# A Nanobody Meets a Helical Surface: Reading the Interface One Mutation at a Time

What would you place opposite a glutamate that sits on a helix, with both charged and greasy neighbours? That residue belongs to our target, a PH domain-containing protein from Polaribacter, and the binder facing it is a nanobody. Here are the two chains, numbered sequentially from the first residue of each.

Target: MQVNIEQTENQIIQKRSLKEVNRWMLDLNEISQECNDIELENLERSNLSKEFSTIVENNRRIQNTLLEYRNVLNNPTECIDLECDLFFYKEHKKYRNLYIEHVDNFKSLKNKMS

Starting binder: QVQLQESGGGLVQPGGSLRLSCAASGRTLFIYVMGWFRQAPGKGREFVASIIWDDGSTDYTDSVKGRFTISRDNAKNTMYLQMNNLKPEDTATYYCARGVLVSAARYPRFMTHWGQGTQVTVSS

A model of the two together, with the target as the first chain:
């Protein structure tokens, strides 16, 4: 009974986390495309070239990190106990905060250019 | 594609010192942890030390505190383990590892990439 209950809860938590990560990856791809469309002239006129370069680099590094994290989430046979649930909960919250902060930084950059 | 390569192992007398290196190549991550694990004959891999790459925070197993120091060189993408006052019980194959679950750095099962290992033998 308890083993079956823990397996079900673990599967639900991991599936929810995976859906969220997949959404973040789509959003980061969109940010990458938007970055490709930003005019260098506008960046220089607004004195934002360094901030833009940092955001582009961070976007790529975050994509790489989330890809590895997603691979860990897709391997449920290595995460079948309560200890694993606690670590994933803590790590997922860190990634959510990282993602939110990065998206906010990108929105702030765009506001400064308008 | 991530590759981890250890170096610096060898044979040393009790009380001696060695410095291990782990050179990493491949994609740059935003948040990750690197660590050292060791495996003595007939035993599982056990945690030795870790460093969170972004902020430099370190962690050590109790038996090596005060004797071992983990460090990193961001420019060379290389992690180091300075091992001082070595004891026979430190004899093991030492592995470097990398993972994205920085809160779980003590547990080998959460590391996603491993080096091939370097032998450290402490013998009189």
């Amino acid at each position: 009974m308890q083993v079956n209950i823990e397996q079900t809860e673990n599967q639900i938590i991991q599936k929810r986390s995976l859906k969220e990560v997949n959404r973040w990856m789509l959003d980061l791809n969109e940010i990458s495309q938007e970055c490709n469309d930003i005019e260098l002239e506008n960046l220089e006129r607004s004195n934002l070239s360094k901030e833009f370069s940092t955001i582009v680099e961070n976007n790529r590094r975050i994509q790489n990190t989330l890809l590895e994290y997603r691979n860990v989430l897709n391997n449920p046979t290595e995460c079948i106990d309560l200890e694993c649930d606690l670590f994933f909960y803590k790590e997922h919250k860190k990634y959510r905060n990282l993602y939110i902060e990065h998206v906010d930084n990108f929105k702030s950059l765009k506001n400064k250019m308008s | 594609q991530v590759q981890l390569q250890e170096s610096g192992g060898g044979l040393v007398q009790p009380g001696g010192s060695l410095r291990l290196s782990c050179a990493a190549s491949g994609r740059t991550l935003f948040i990750y942890v690197m660590g050292w694990f060791r495996q003595a004959p007939g035993k599982g891999r056990e945690f030795v030390a870790s460093i969170i790459w972004d902020d430099g925070s370190t962690d050590y197993t109790d038996s090596v505190k005060g004797r071992f120091t983990i460090s990193r060189d961001n420019a060379k993408n290389t992690m180091y383990l300075q091992m001082n006052n070595l004891k026979p019980e430190d004899t093991a194959t030492y592995y470097c590892a990398r993972g994205v679950l920085v809160s779980a750095a003590r547990y080998p099962r959460f590391m996603t990439h491993w080096g091939q290992g370097t032998q450290v033998t402490v013998s009189s």

The glutamate is the target's Glu68. In the starting model the binder's Arg98 forms a salt bridge with it, Thr112 hydrogen-bonds to it, and Leu29 and Val100 rest against it. Around it, the work is divided between two loops. CDR1, residues 27 to 31 here, lies along target residues such as Asn58, Arg61, Asn64 and Leu98. CDR3, from Arg98 to Thr112, covers a greasy patch of Tyr69, Val72, Phe87 and Phe88, bordered by the charged Glu91 and Lys94.

Everything here is computed, not measured: the structures are models, and each verdict comes from how a structure predictor rates the interface, not from an experiment. Whether any of these designs really binds is unknown.

## Leu29Phe with Phe30Trp

What happens when two neighbours in CDR1 both grow, Leu29Phe and Phe30Trp in one design? The pair is predicted to destabilize the complex strongly, so the parent sequence stays as it is. In the parent, Leu29 touches Asn64 and Glu68 and its backbone hydrogen-bonds to Arg61, while Phe30 is in contact with Asn58, Arg61, Ile62 and Leu98. With both mutations, the model finds no placement it trusts. Perhaps the added bulk does not fit, but this design cannot say which residue is to blame.

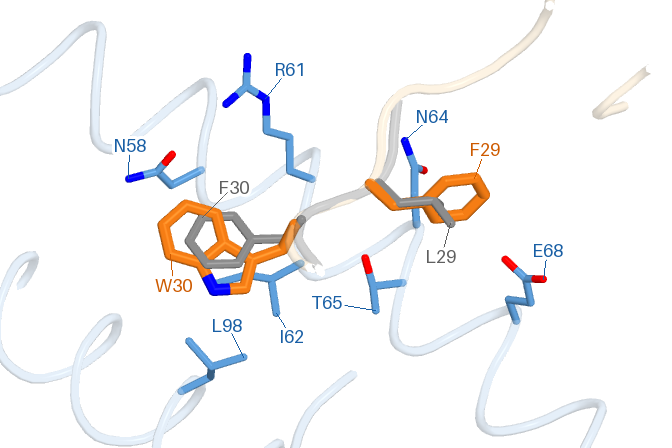
Phe30Trp and Leu29Phe near target residues Asn58, Arg61, Ile62, Asn64, Thr65, Glu68 and Leu98, with the old side chains gray, the new ones orange and the target's residues blue. Dashes in these pictures mark polar contacts in a single prediction; only those that persist from model to model count as bonds in the text.

## His113Ala

Now the far end of CDR3: does it matter if His113 is cut back to a methyl group, as His113Ala? Predicted affinity rises, and the mutation is carried forward. His113 only grazes the target's Glu68, and Ala113 makes no lasting contact at all. The contacts therefore don't explain the gain; they show only that little was there to lose.

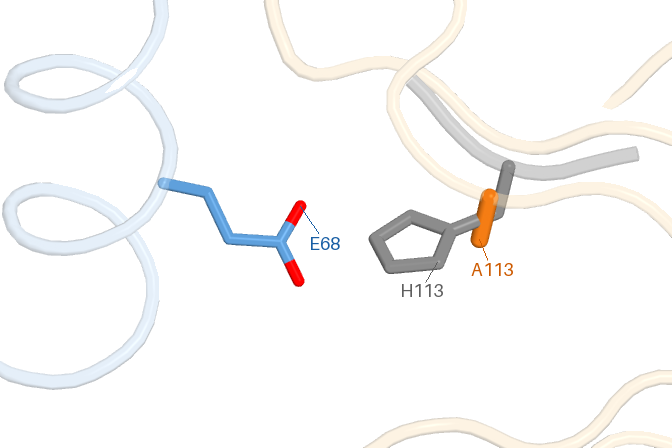
His113Ala beside the target's Glu68.

## Thr28Gln with Leu101Met

What if each loop receives a longer side chain, Thr28Gln in CDR1 and Leu101Met in CDR3? Together they are predicted to be helpful, and both enter the parent sequence. Thr28 offers only a backbone hydrogen bond to Asn64. Gln28 keeps that bond, and its side chain adds a hydrogen bond to Arg61 and lies against it. Met101 holds Leu101's contacts with Tyr69, Val72, Phe88 and Glu91 and adds Phe87. Val102 also comes to rest on Lys94. Longer reach plausibly helps at both positions, but the credit is shared.

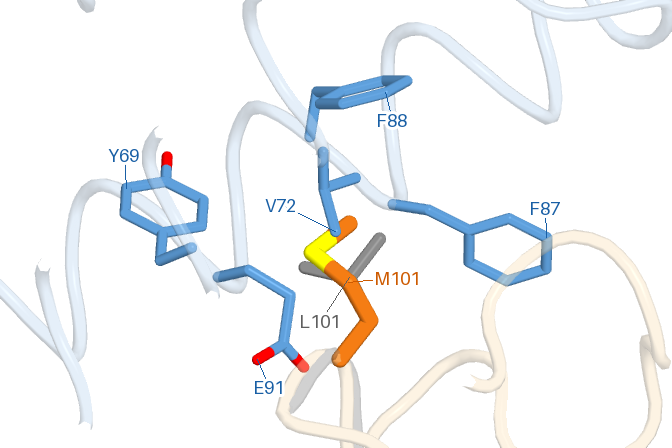
Leu101Met among target residues Tyr69, Val72, Phe87, Phe88 and Glu91.

## Phe110Trp

If an aromatic ring suits a greasy patch, does a larger one suit it better? Phe110Trp says no: predicted affinity falls, and the mutation is dropped. Phe110 sits against Val72, Phe87 and Phe88. Trp110 keeps Val72 and Phe88 but exchanges Phe87 for Cys84. The likely reading is that tryptophan's extra size costs more here than it brings.

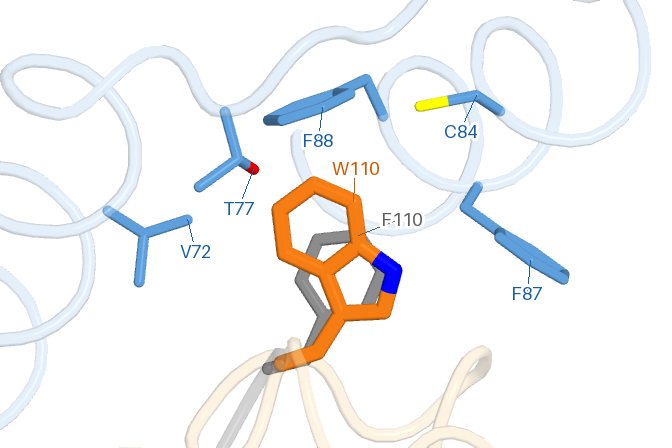
Phe110Trp near target residues Val72, Thr77, Cys84, Phe87 and Phe88.

## Tyr107Met

How much is a tyrosine hydroxyl worth? Tyr107Met removes it along with the ring, and the change is predicted to be harmless, with no real difference either way, so the parent sequence stands. Tyr107 hydrogen-bonds to Glu83 and touches Phe87. Met107 gives up the hydrogen bond but keeps Phe87, while Val102 loses its contact with Lys94. Perhaps the greasy contact with Phe87 is the part that counts, and methionine can supply it.

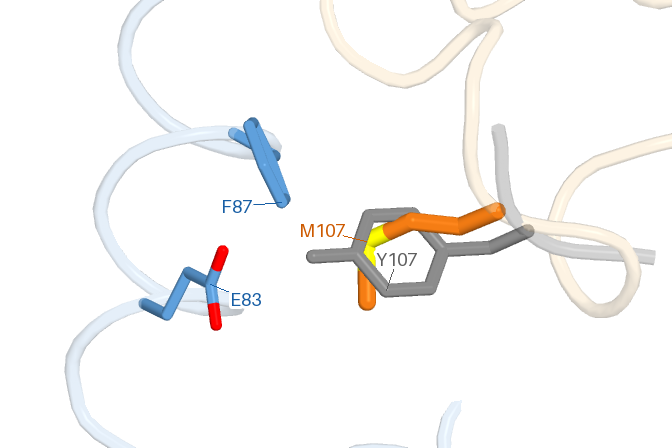
Tyr107Met beside target residues Glu83 and Phe87.

## Arg27His with Phe110Asn

What if the edge of CDR1 and the greasy end of CDR3 change at once, through Arg27His and Phe110Asn? This design is predicted to be harmful, and neither mutation is kept. Arg27 leans on Asn64, which His27 merely brushes. Asn110 skims Val72 and Phe87 and no longer reaches Phe88. Tyr107 also loses Phe87, though Ser103 gains contact with Glu91. A polar asparagine is a plausible mismatch for a greasy patch, but the two mutations are not separated here.

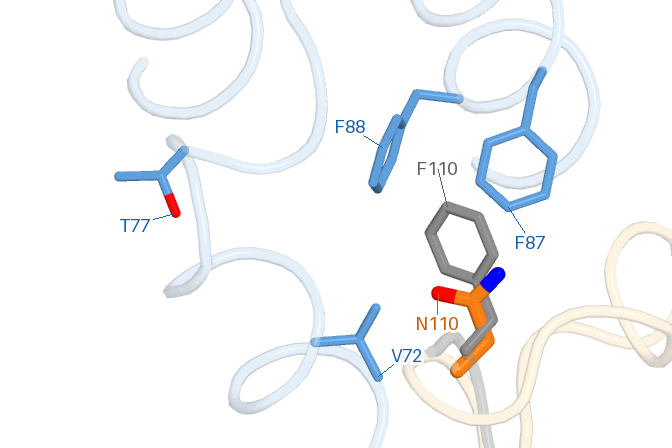
Phe110Asn near target residues Val72, Thr77, Phe87 and Phe88.

## Leu29Asp

Can Leu29 trade its greasy side chain for a negative charge? Leu29Asp is predicted to destabilize the complex severely, and the parent sequence holds. Leu29 nestles against Asn64 and Glu68; Asp29 has only slight contact with Arg61 and Asn64. Next to it, Gln28 loses its packing against Arg61 and its backbone hydrogen bond to Asn64. Arg27 does gain a salt bridge with Glu68, but that does not make up the difference. The likely problem is a negative side chain placed close to the negative Glu68.

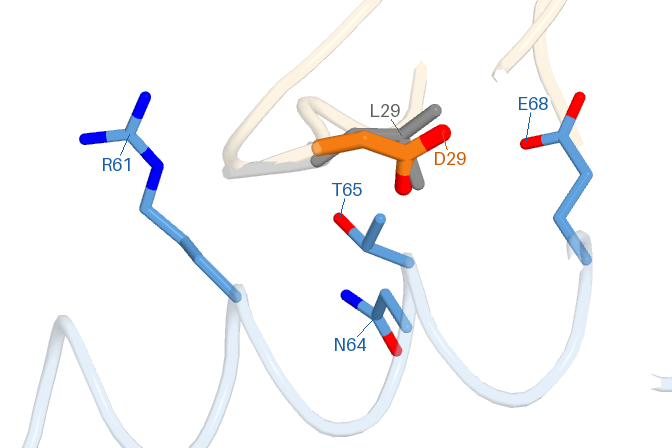
Leu29Asp near target residues Arg61, Asn64, Thr65 and Glu68.

## Val100Asp

Does CDR3 take an aspartate any better, as Val100Asp? Predicted affinity is far lower, and the mutation goes no further. Val100 touches Glu68 and Tyr69, and its backbone hydrogen-bonds to Tyr95. For Asp100 the model offers no pose to rely on, so its new contacts cannot be read. Again, a negative charge arriving near Glu68 is a reasonable suspect.

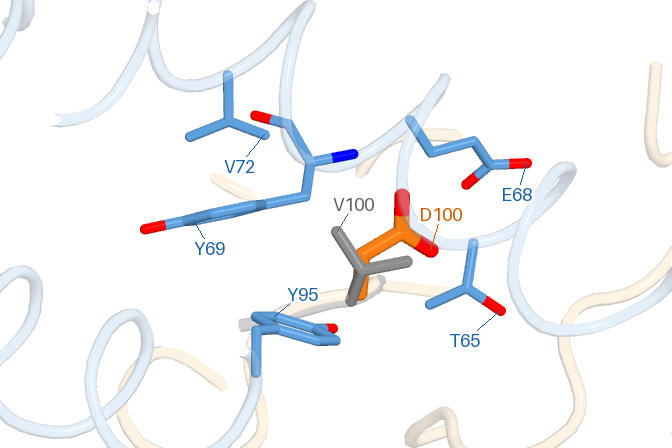
Val100Asp, laid onto the earlier design's pose, near target residues Thr65, Glu68, Tyr69, Val72 and Tyr95.

## Met101Arg

Glu91 lies within reach of Met101, so would a positive charge be welcome there? Met101Arg is predicted to be very harmful, and methionine stays. Met101 is surrounded by Tyr69, Val72, Phe87 and Phe88 as well as Glu91. With arginine, the predictor no longer settles on a dependable arrangement. One acidic neighbour is probably not enough to pay for a charge among so many greasy ones.

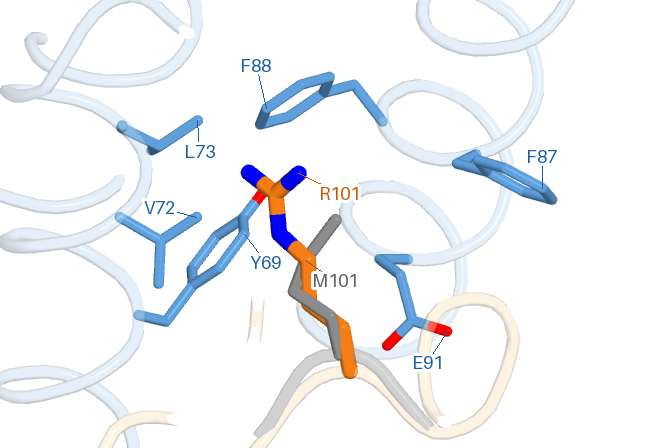
Met101Arg, laid onto the earlier design's pose, near target residues Tyr69, Val72, Leu73, Phe87, Phe88 and Glu91.

## Gln28Thr with Leu29Ser

What if two adjacent CDR1 side chains shrink, Gln28Thr and Leu29Ser? Predicted affinity falls steeply, and the parent sequence is unchanged. Gln28 hydrogen-bonds to Arg61 through its side chain and to Asn64 through its backbone, and Leu29 covers Asn64 and Glu68. The new pair yields no trustworthy pose. Both are smaller, and serine is also polar where leucine was greasy, so lost contact is a fair guess. Threonine did sit at position 28 in the starting design, but this test cannot divide the damage.

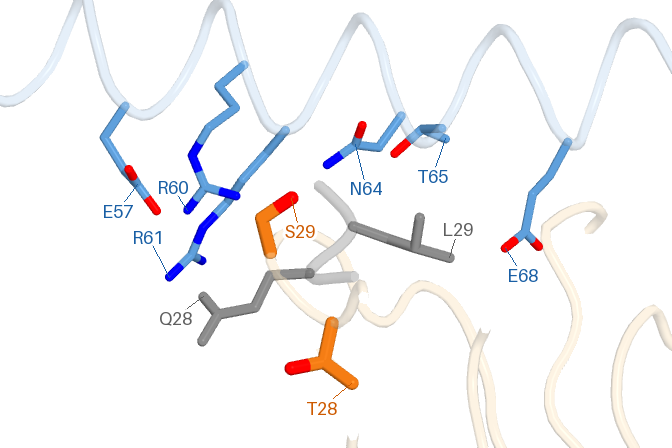
Leu29Ser and Gln28Thr, laid onto the earlier design's pose, near target residues Glu57, Arg60, Arg61, Asn64, Thr65 and Glu68.

## Arg109Tyr

Can new contacts be made at the rim, where Arg109 sits? Arg109Tyr is predicted to be neutral, so the parent sequence keeps its arginine. Arg109 makes only passing contact with Glu78. Tyr109 does more: its side chain hydrogen-bonds to the backbone of Pro76 and Thr77 and lies against Thr77. Why this earns no predicted gain, the contacts don't show. It is a useful reminder that more contacts need not mean a better prediction.

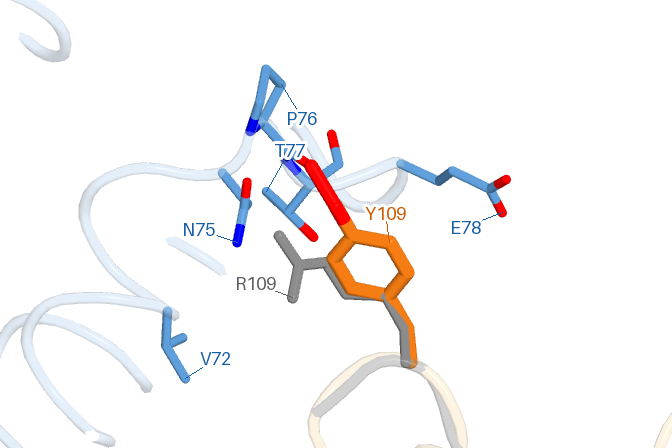
Arg109Tyr near target residues Val72, Asn75, Pro76, Thr77 and Glu78.

## Gln28Asn

Glutamine and asparagine carry the same amide group, so does one fewer carbon matter? For Gln28Asn it matters a great deal: the mutation is predicted to destabilize the complex strongly, and it is set aside. Gln28 is bonded to both Arg61 and Asn64 and rests on Arg61. Asn28 loses all of that and just grazes Asn64. Since the chemical group is the same, the shorter reach is the likely cause.

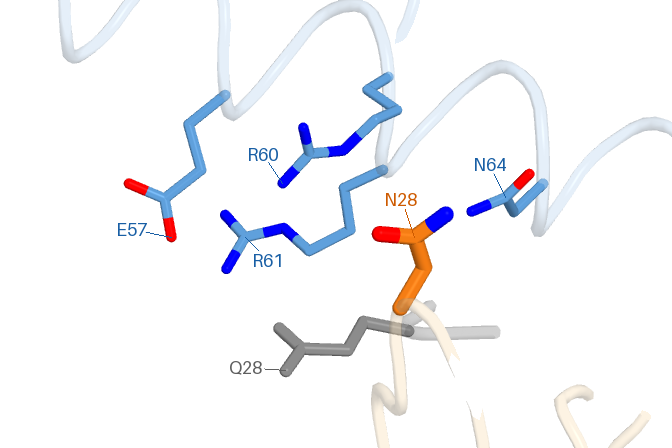
Gln28Asn near target residues Glu57, Arg60, Arg61 and Asn64.

## Leu29His

Could a ring that is also polar replace leucine, as Leu29His? It is predicted to be severely harmful, and Leu29 remains. The leucine's contacts with Asn64 and Glu68 have no readable successor, because the model cannot place this variant with confidence. Histidine's polarity, its size or both may be at fault.

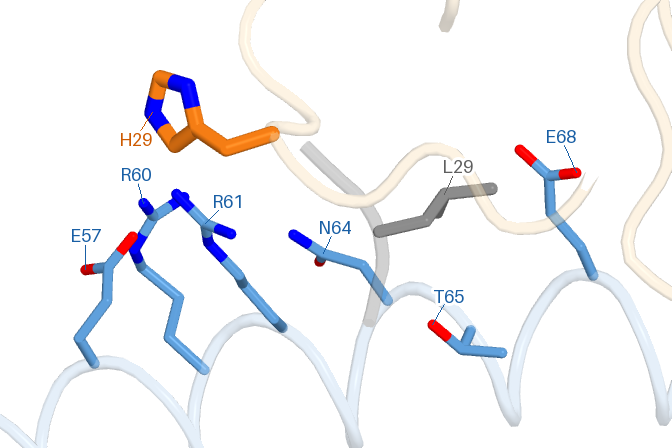
Leu29His, laid onto the earlier design's pose, near target residues Glu57, Arg60, Arg61, Asn64, Thr65 and Glu68.

## Leu29Phe

And a greasy ring at the same place, Leu29Phe on its own? Predicted affinity is lower, though not drastically, and the parent sequence stays. Phe29 keeps Asn64 and Glu68 and even adds Thr65, while Val102, over in CDR3, loses Lys94. Phenylalanine is as greasy as leucine, so its greater bulk is the likelier trouble.

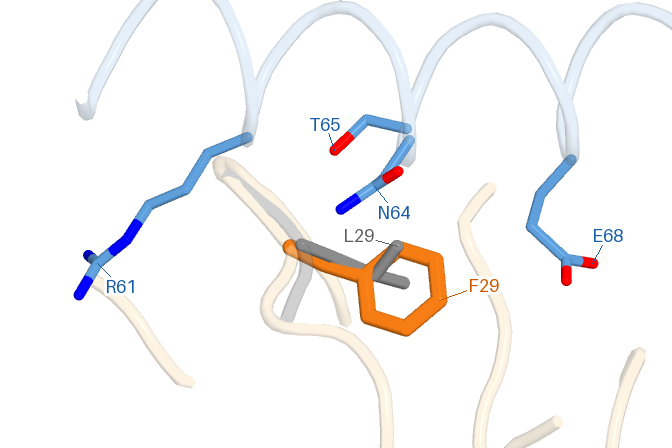
Leu29Phe near target residues Arg61, Asn64, Thr65 and Glu68.

## Gln28Ser with Arg98Asp

What follows if Gln28 shrinks and Arg98 reverses its charge, Gln28Ser with Arg98Asp? The pair is predicted to destabilize the complex badly, and neither mutation is adopted. Gln28 gives up its place against Arg61, and Arg98 gives up its salt bridge with Glu68. No reliable pose replaces them. Aspartate facing glutamate should repel, and serine is short, but the two effects stay entangled.

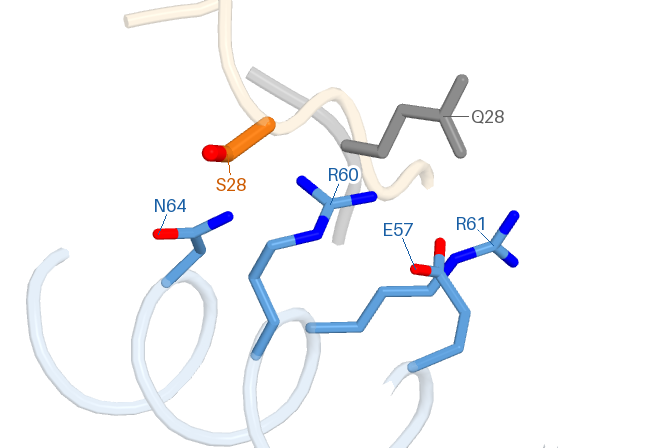
Gln28Ser, laid onto the earlier design's pose, near target residues Glu57, Arg60, Arg61 and Asn64.

## Ile31Phe with Arg98Lys

What if the charge at position 98 is kept but its carrier changes, with Ile31Phe alongside Arg98Lys? Predicted affinity falls, and the parent sequence survives. Lys98 only skims Glu68, so the salt bridge is gone. Phe31 leaves Leu98 for Lys94, contacting it and hydrogen-bonding to it through the backbone. Val100 gains a backbone hydrogen bond to Lys94, but Phe30 loses Asn58. The missing salt bridge is a plausible cost, though Ile31Phe may share the blame.

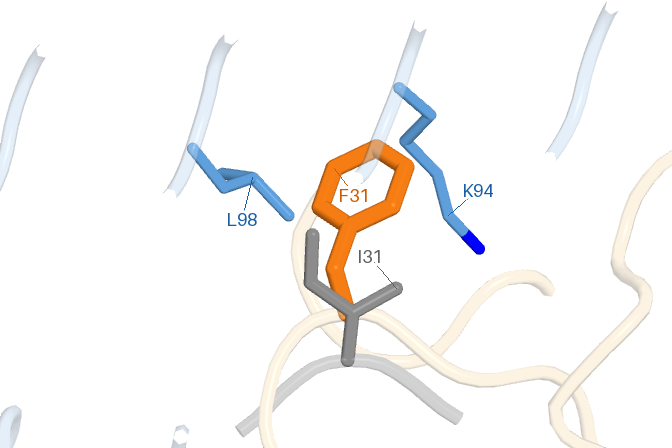
Ile31Phe near target residues Lys94 and Leu98.

## Val102Thr

Val102 faces two charged residues, so does a small hydroxyl serve better than a methyl? Val102Thr is predicted to stabilize the complex, and it joins the parent sequence. Val102 uses its backbone to hydrogen-bond to Glu91 and lies against Lys94. Thr102 keeps the backbone bond, and its side chain adds hydrogen bonds to both Glu91 and Lys94. Val100 also gains a backbone hydrogen bond to Lys94. A polar side chain probably suits this charged pair better than a greasy one of similar size.

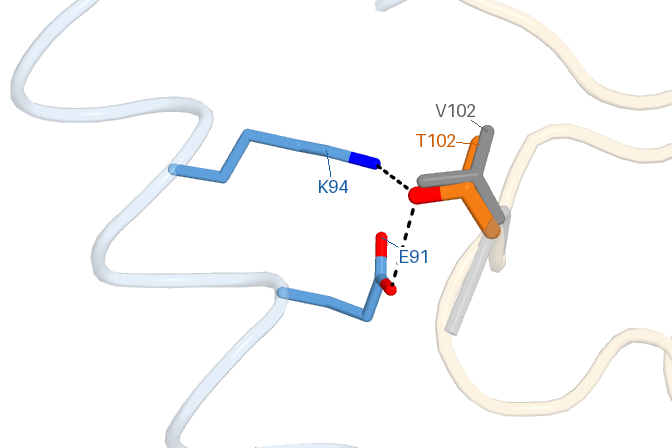
Val102Thr beside target residues Glu91 and Lys94.

## The design that results

The best design overall carries Thr28Gln, Leu101Met, Val102Thr and His113Ala, and its predicted affinity is far higher than that of the starting binder.

Final binder: QVQLQESGGGLVQPGGSLRLSCAASGRQLFIYVMGWFRQAPGKGREFVASIIWDDGSTDYTDSVKGRFTISRDNAKNTMYLQMNNLKPEDTATYYCARGVMTSAARYPRFMTAWGQGTQVTVSS

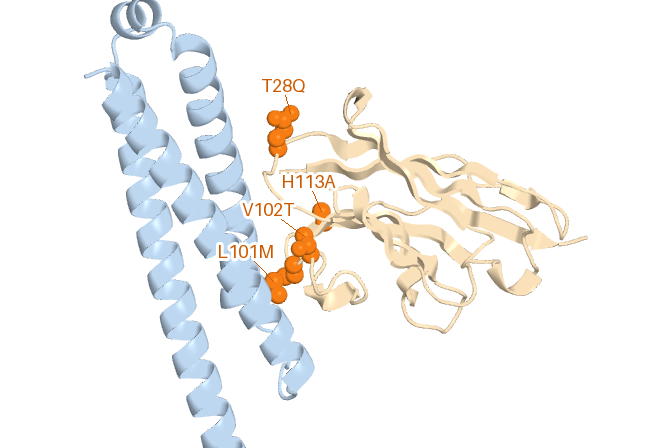
The whole final complex, with the target pale blue, the binder pale orange and the side chains that differ from the start shown as orange spheres.

## What this target wants from a binder

So what do the predictions favor against this surface? In CDR1, they favor a long amide at position 28, where glutamine reaches Arg61 and asparagine falls short. At position 29 they favor leucine: phenylalanine costs something, while aspartate and histidine cost much more. Phe30 fills its site well in the model, but tryptophan was tried there only alongside Leu29Phe, so its own effect is unproven.

In CDR3, they favor a greasy, uncharged side chain at 101 and an unchanged phenylalanine at 110, against the patch of Val72, Phe87 and Phe88. Met101 arrived together with Gln28, so its own share of that gain is unknown. At 102, beside Glu91 and Lys94, a small side chain that can hydrogen-bond is preferred.

Around Glu68, the predictions favor keeping Arg98 and its salt bridge, though both replacements there came with a second mutation. They speak more clearly against bringing negative charge close by, as at positions 29 and 100. Positions 107, 109 and 113 look more forgiving: methionine at 107 and tyrosine at 109 change little, and alanine at 113 is predicted to help for reasons the contacts don't reveal.